Biochemist: Which surface does this nanobody cover on its target, the bifunctional adenosylcobinamide kinase/adenosylcobinamide-phosphate guanylyltransferase from Kurthia?

The target sequence is: MHIVIGGAFNGKKTYVKQRIKSTWFDGELPTAPQTGNVVITNLEKIVAKNLQREEQQVALEIAEQLMVLDKQCAQLILIVTDISRGIVPVDPLERQLRDTCGRLYQVLFKEAATITRVWYGIAETIKKGDGWQ

The starting binder is: QVQLQESGGGLVQAGSSLRLACAATGSLSNILNVGWYRQAPGKQRGMVAIILKDDNAYYADSVKGRFTISRDNAKNTVYLQMNSLKPEDTATYYCHAIGTKPPGGTVPFVRYWGQGTQVTVSS

Structural biologist: It covers a mostly helical face, where the target's hydrophobic Leu60, Met67, Val68 and Val107 lie among charged residues such as Glu64 and Glu111. The structures and binding effects are predictions and may be mistaken. Numbering runs sequentially along each chain, without an antibody scheme. Every mutation is in the binder, and each mutant is compared with the reference, the best design so far.

Biochemist: What does L52M+F109W do?

Structural biologist: It ranks far worse. In the reference, Leu52 in CDR2 rests against target Glu111, and Phe109 in CDR3 against target Gln65 and Val68. The mutant has no reliable placement, so neither mutation can be singled out.

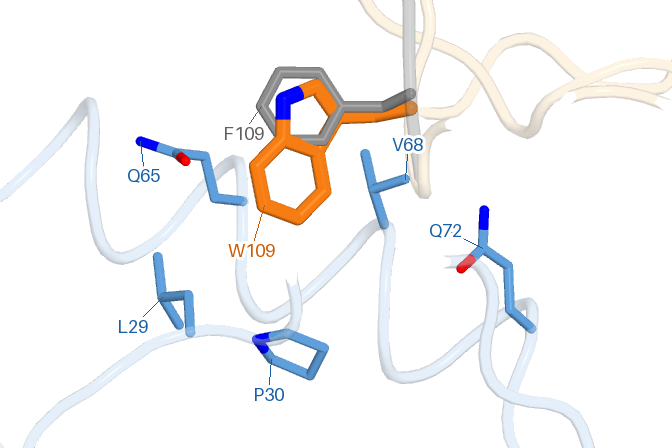
F109W is shown near target Gln65 and Val68, with the old side chain gray, the new one orange and target residues blue. Only one of the repeated predictions is pictured each time, with dashes for its possible hydrogen bonds; the text follows the consensus of the predictions, so the two can differ.

Biochemist: And I98L?

Structural biologist: Also far worse. Ile98 in CDR3 lies against target Glu64 and Val68. With leucine the binding mode is uncertain, leaving no contacts to explain the drop.

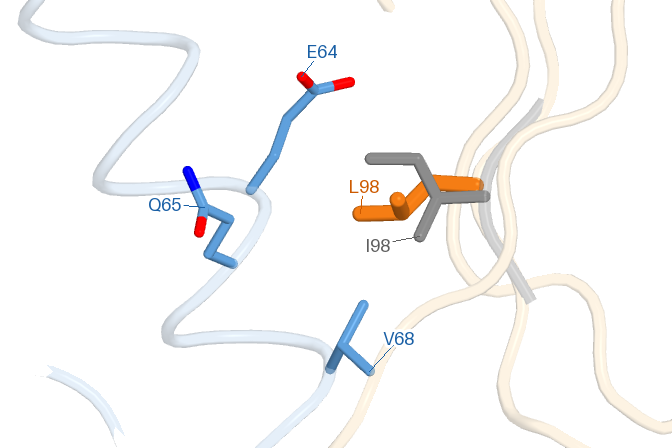
I98L is overlaid on the reference pose beside target Glu64, Gln65 and Val68.

Biochemist: How about K53Y+N56W?

Structural biologist: This CDR2 pair ranks far worse. Binder Lys53 hydrogen-bonds to the backbone of target Glu111, while binder Asn56 bonds to that glutamate and touches target Lys110. The aromatic rings may fit this polar patch poorly, but the mutant cannot be placed with confidence.

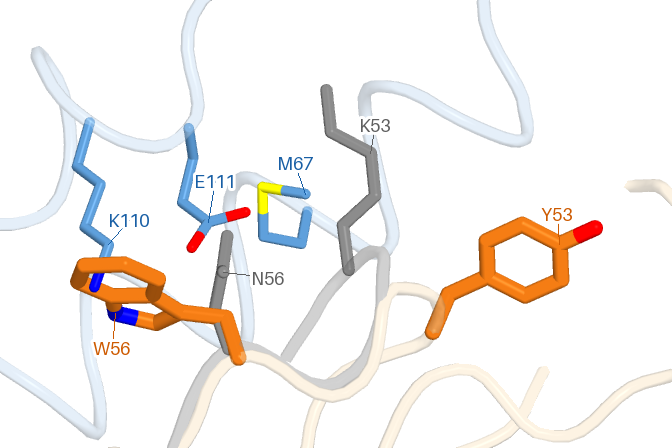
K53Y+N56W is overlaid on the reference pose near target Met67, Lys110 and Glu111.

Biochemist: What happens with I50K?

Structural biologist: It ranks far worse. Ile50 in CDR2 only grazes target Leu60 and Glu64. Lysine could in principle pair with the glutamate, but no dependable pose emerges, perhaps because burying its charge is costly.

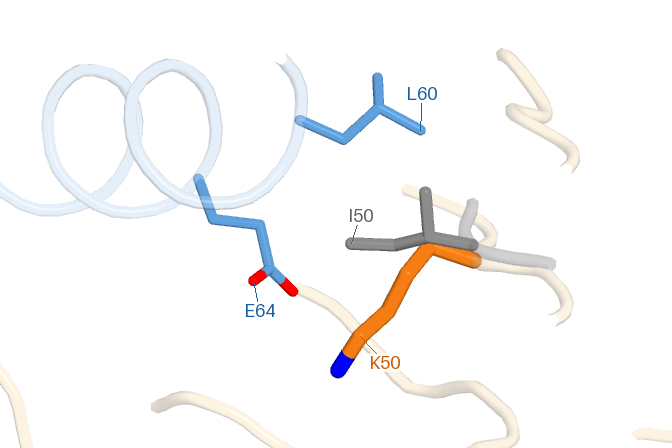
I50K is overlaid on the reference pose beside target Leu60 and Glu64.

Biochemist: And N33S+L52M?

Structural biologist: That ranks better and becomes the reference. In CDR1, Asn33 hardly engages the surface, whereas the smaller serine hydrogen-bonds to target Glu64. The flexible Met52 keeps leucine's contact with target Glu111 and also reaches target Met67. Either mutation could account for the gain.

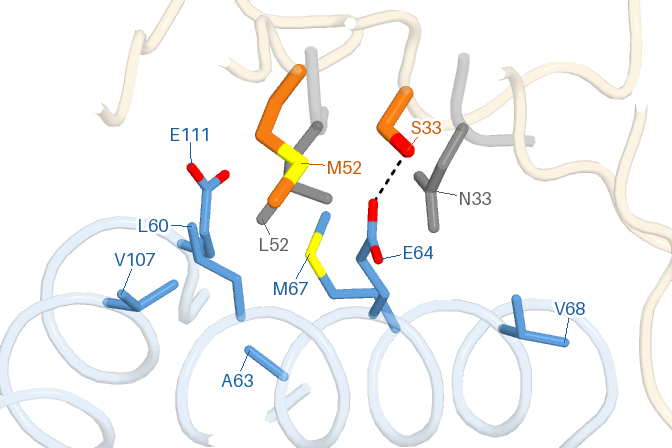
N33S+L52M is shown with target Glu64, Met67 and Glu111.

Biochemist: What about Y58D?

Structural biologist: It ranks far worse. Tyr58 in CDR2 spreads over target Leu60, Val107 and Lys110 and hydrogen-bonds to target Glu111. Aspartate gives no trustworthy pose, plausibly because it removes the ring and brings negative charge toward a glutamate.

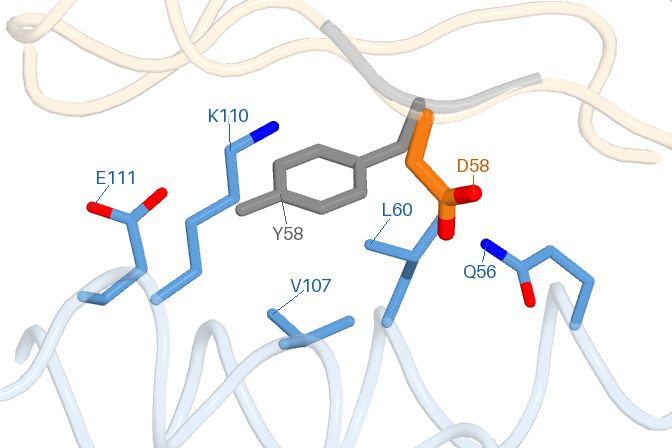
Y58D is overlaid on the reference pose near target Leu60, Val107, Lys110 and Glu111.

Biochemist: How does I98L fare on this reference?

Structural biologist: About the same, so it is not kept. Leucine settles against target Glu64 and Val68, which isoleucine now only brushes. Given its earlier result, the effect of this mutation appears to depend on the surrounding sequence.

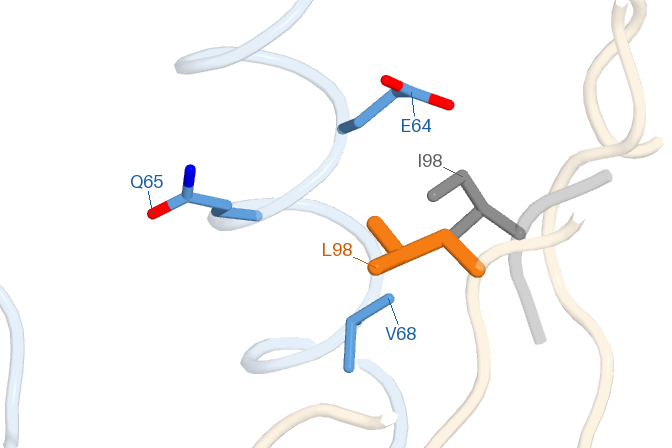
I98L is shown beside target Glu64, Gln65 and Val68.

Biochemist: And D54S?

Structural biologist: It ranks better and is carried forward. Asp54 in CDR2 holds a negative charge close to target Glu111, and serine replaces that likely repulsion with a hydrogen bond. Binder Ile50 also gains contact with target Glu64.

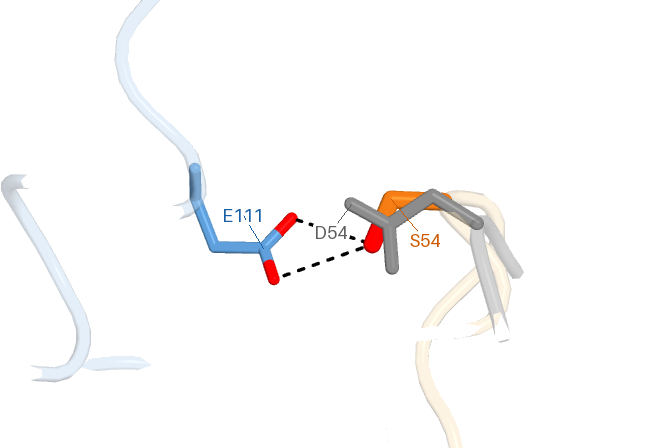
D54S is shown beside target Glu111.

Biochemist: What comes of L32P+S54G?

Structural biologist: The ranking is essentially unchanged, and the reference stays. Pro32 in CDR1 keeps leucine's contacts with target Val68 and Lys71 and adds target Met67, while Gly54 gives up the bond to target Glu111. Removing the aspartate may therefore matter more than serine's bond, though proline could be compensating.

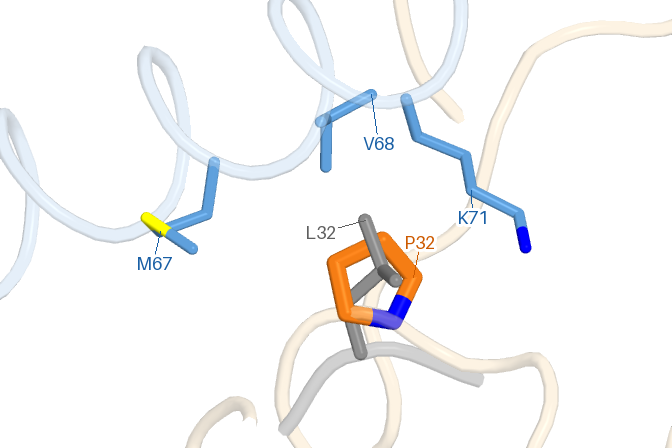
L32P is shown with target Met67, Val68 and Lys71.

Biochemist: And S33Y+S54N?

Structural biologist: This mutant ranks far worse. Asn54 still bonds to target Glu111. Tyr33 bonds to the backbone of target Glu64 and presses on target Val68, which binder Leu32 loses. I suspect the bulky ring shifts the fit, but the pair does not isolate it.

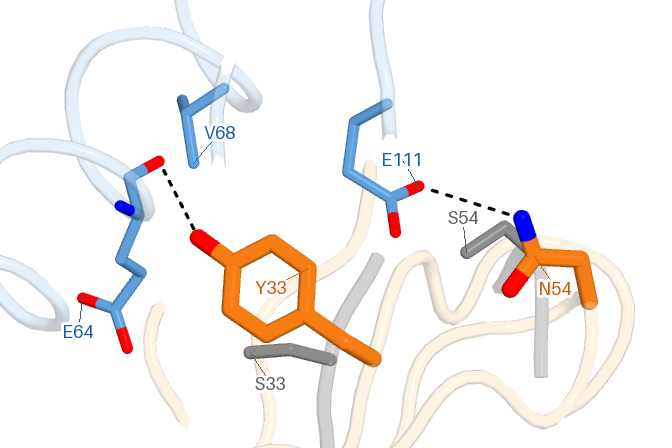
S33Y+S54N is shown with target Glu64, Val68 and Glu111.

Biochemist: What does Y58H do?

Structural biologist: It ranks far worse. Histidine still meets target Leu60 and Val107, but loses target Lys110 and the hydrogen bond to target Glu111. Together with the aspartate result, this suggests that tyrosine's reach and hydroxyl matter.

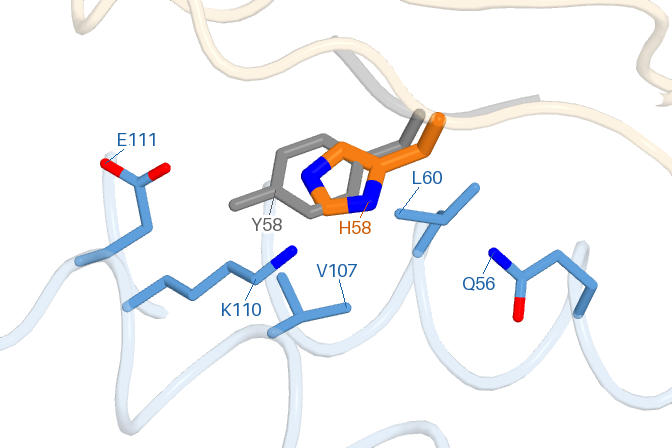
Y58H is shown with target Leu60, Val107, Lys110 and Glu111.

Biochemist: And S33F?

Structural biologist: Worse than the reference. Phenylalanine leans on target Glu64 but cannot supply serine's hydrogen bond, and binder Ile50 loses its contact there. A small polar side chain seems to suit this spot.

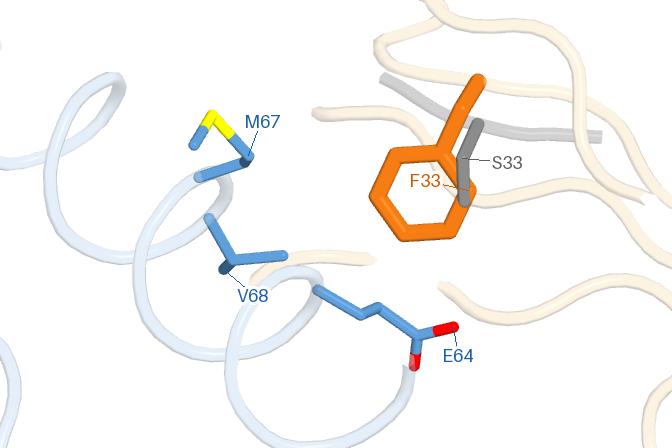
S33F is shown near target Glu64, Met67 and Val68.

Biochemist: How about K101V?

Structural biologist: It ranks better, giving a new reference. Lys101 in CDR3 merely skims target Gln72, whereas valine sits against Pro33 in a target loop, a plausible hydrophobic match. Elsewhere, the binder's framework Tyr37 gains a hydrogen bond to target Glu61.

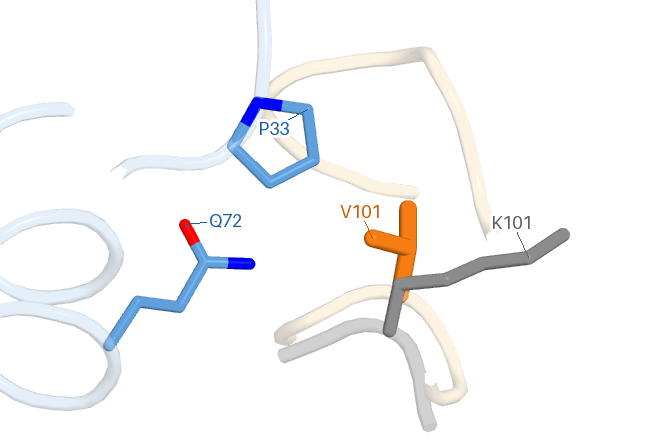
K101V is shown with target Pro33 and Gln72.

Biochemist: And S33G+Y59V?

Structural biologist: That pair ranks far worse. Glycine loses serine's bond and packing with target Glu64, while Val59 in CDR2 preserves the backbone hydrogen bond to target Gln56. This points toward the glycine without proving it responsible.

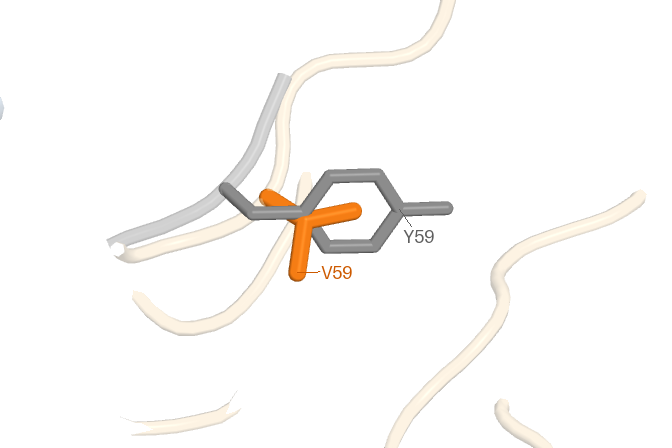
Y59V is shown with no target residue close enough to draw.

Biochemist: What about Y59N+V107L?

Structural biologist: It ranks roughly level and is not adopted. Asn59 retains the backbone bond to target Gln56. Binder position 107, in CDR3, makes only glancing contact with the target loop around Pro33 as either valine or leucine.

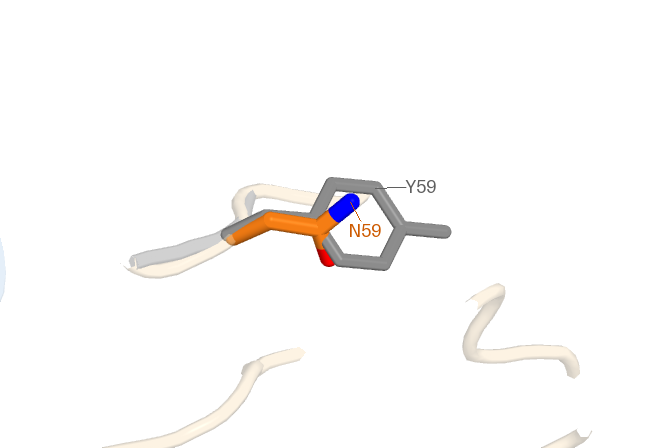
Y59N is shown with no target residue within drawing distance.

Biochemist: And I98R?

Structural biologist: It ranks far worse. Arginine keeps isoleucine's contacts with target Glu64 and Val68 and adds a salt bridge to that glutamate. However, binder Leu32, Met52 and Val101 lose target Met67, Ala63 and Pro33, respectively. Accommodating the long side chain may cost more than the charge pair repays.

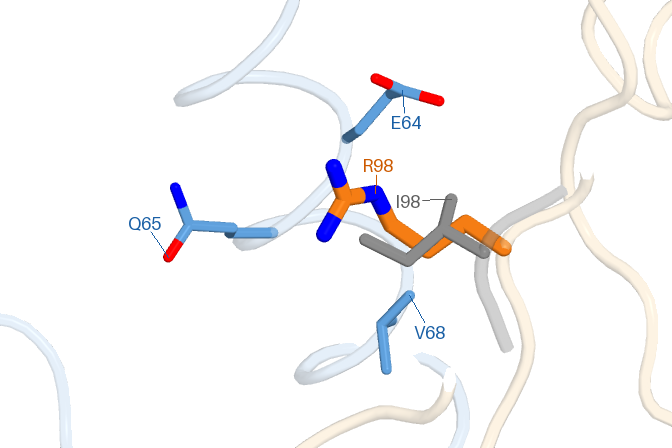
I98R is shown beside target Glu64, Gln65 and Val68.

Biochemist: What does F109W do alone?

Structural biologist: The ranking hardly moves, so phenylalanine stays. Tryptophan holds the same contacts with target Gln65 and Val68 and extends to target Leu29, with no evident benefit.

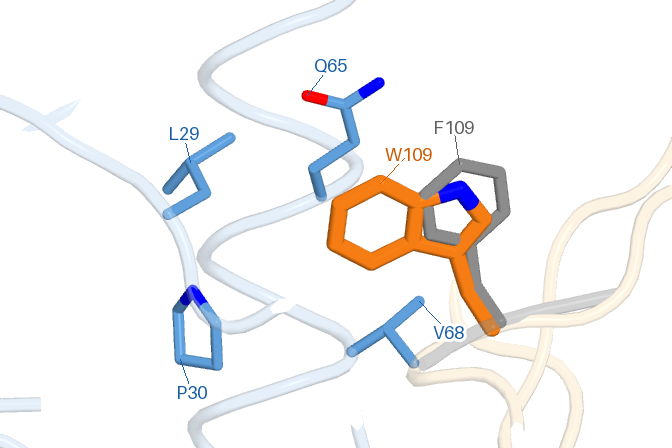
F109W is shown with target Leu29, Pro30, Gln65 and Val68.

Biochemist: And Y59S?

Structural biologist: It ranks about the same and is not kept. The backbone bond to target Gln56 persists, as with valine and asparagine, so this side chain probably contributes little.

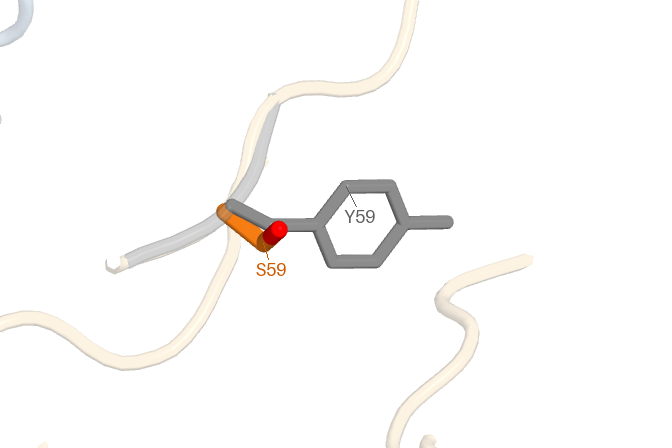
Y59S is shown with no target residue near enough to include.

Biochemist: Which design is best overall?

Structural biologist: The one carrying N33S+L52M+D54S+K101V. It ranks far better than the start, with a confidently predicted interface.

Its sequence is: QVQLQESGGGLVQAGSSLRLACAATGSLSNILSVGWYRQAPGKQRGMVAIIMKSDNAYYADSVKGRFTISRDNAKNTVYLQMNSLKPEDTATYYCHAIGTVPPGGTVPFVRYWGQGTQVTVSS

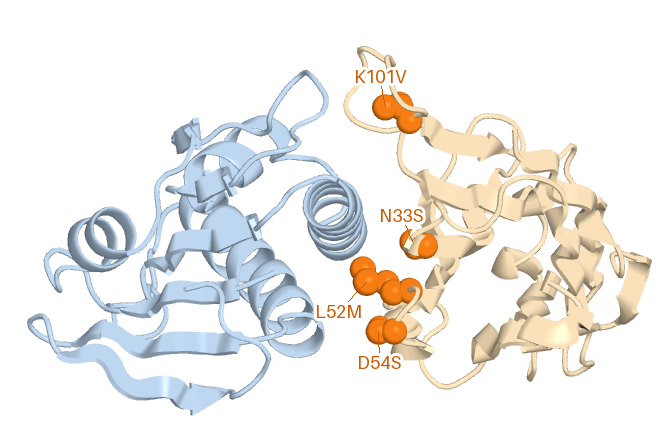
The whole complex is shown with the target pale blue, the binder pale orange and the side chains that differ from the start as orange spheres.

Biochemist: So what does this target want from a binder?

Structural biologist: The predictions favor neutral hydrogen-bond donors facing its glutamates: binder Ser33 for target Glu64, and binder Ser54, Asn56 and Tyr58 for target Glu111. That tyrosine looks especially important, since it also covers target Leu60 and Val107.

Around those bonds, they favor hydrophobic side chains, with binder Leu32, Ile50, Met52, Ile98 and Phe109 along the helical face and Val101 against the target loop. Binder position 59 seems tolerant because it bonds through its backbone.

They argue against an acid near target Glu111, an aromatic ring at binder position 33, a shorter replacement for binder Tyr58, and long positive side chains at binder positions 50 and 98. Even an added salt bridge can come with a worse ranking when the surrounding packing is lost.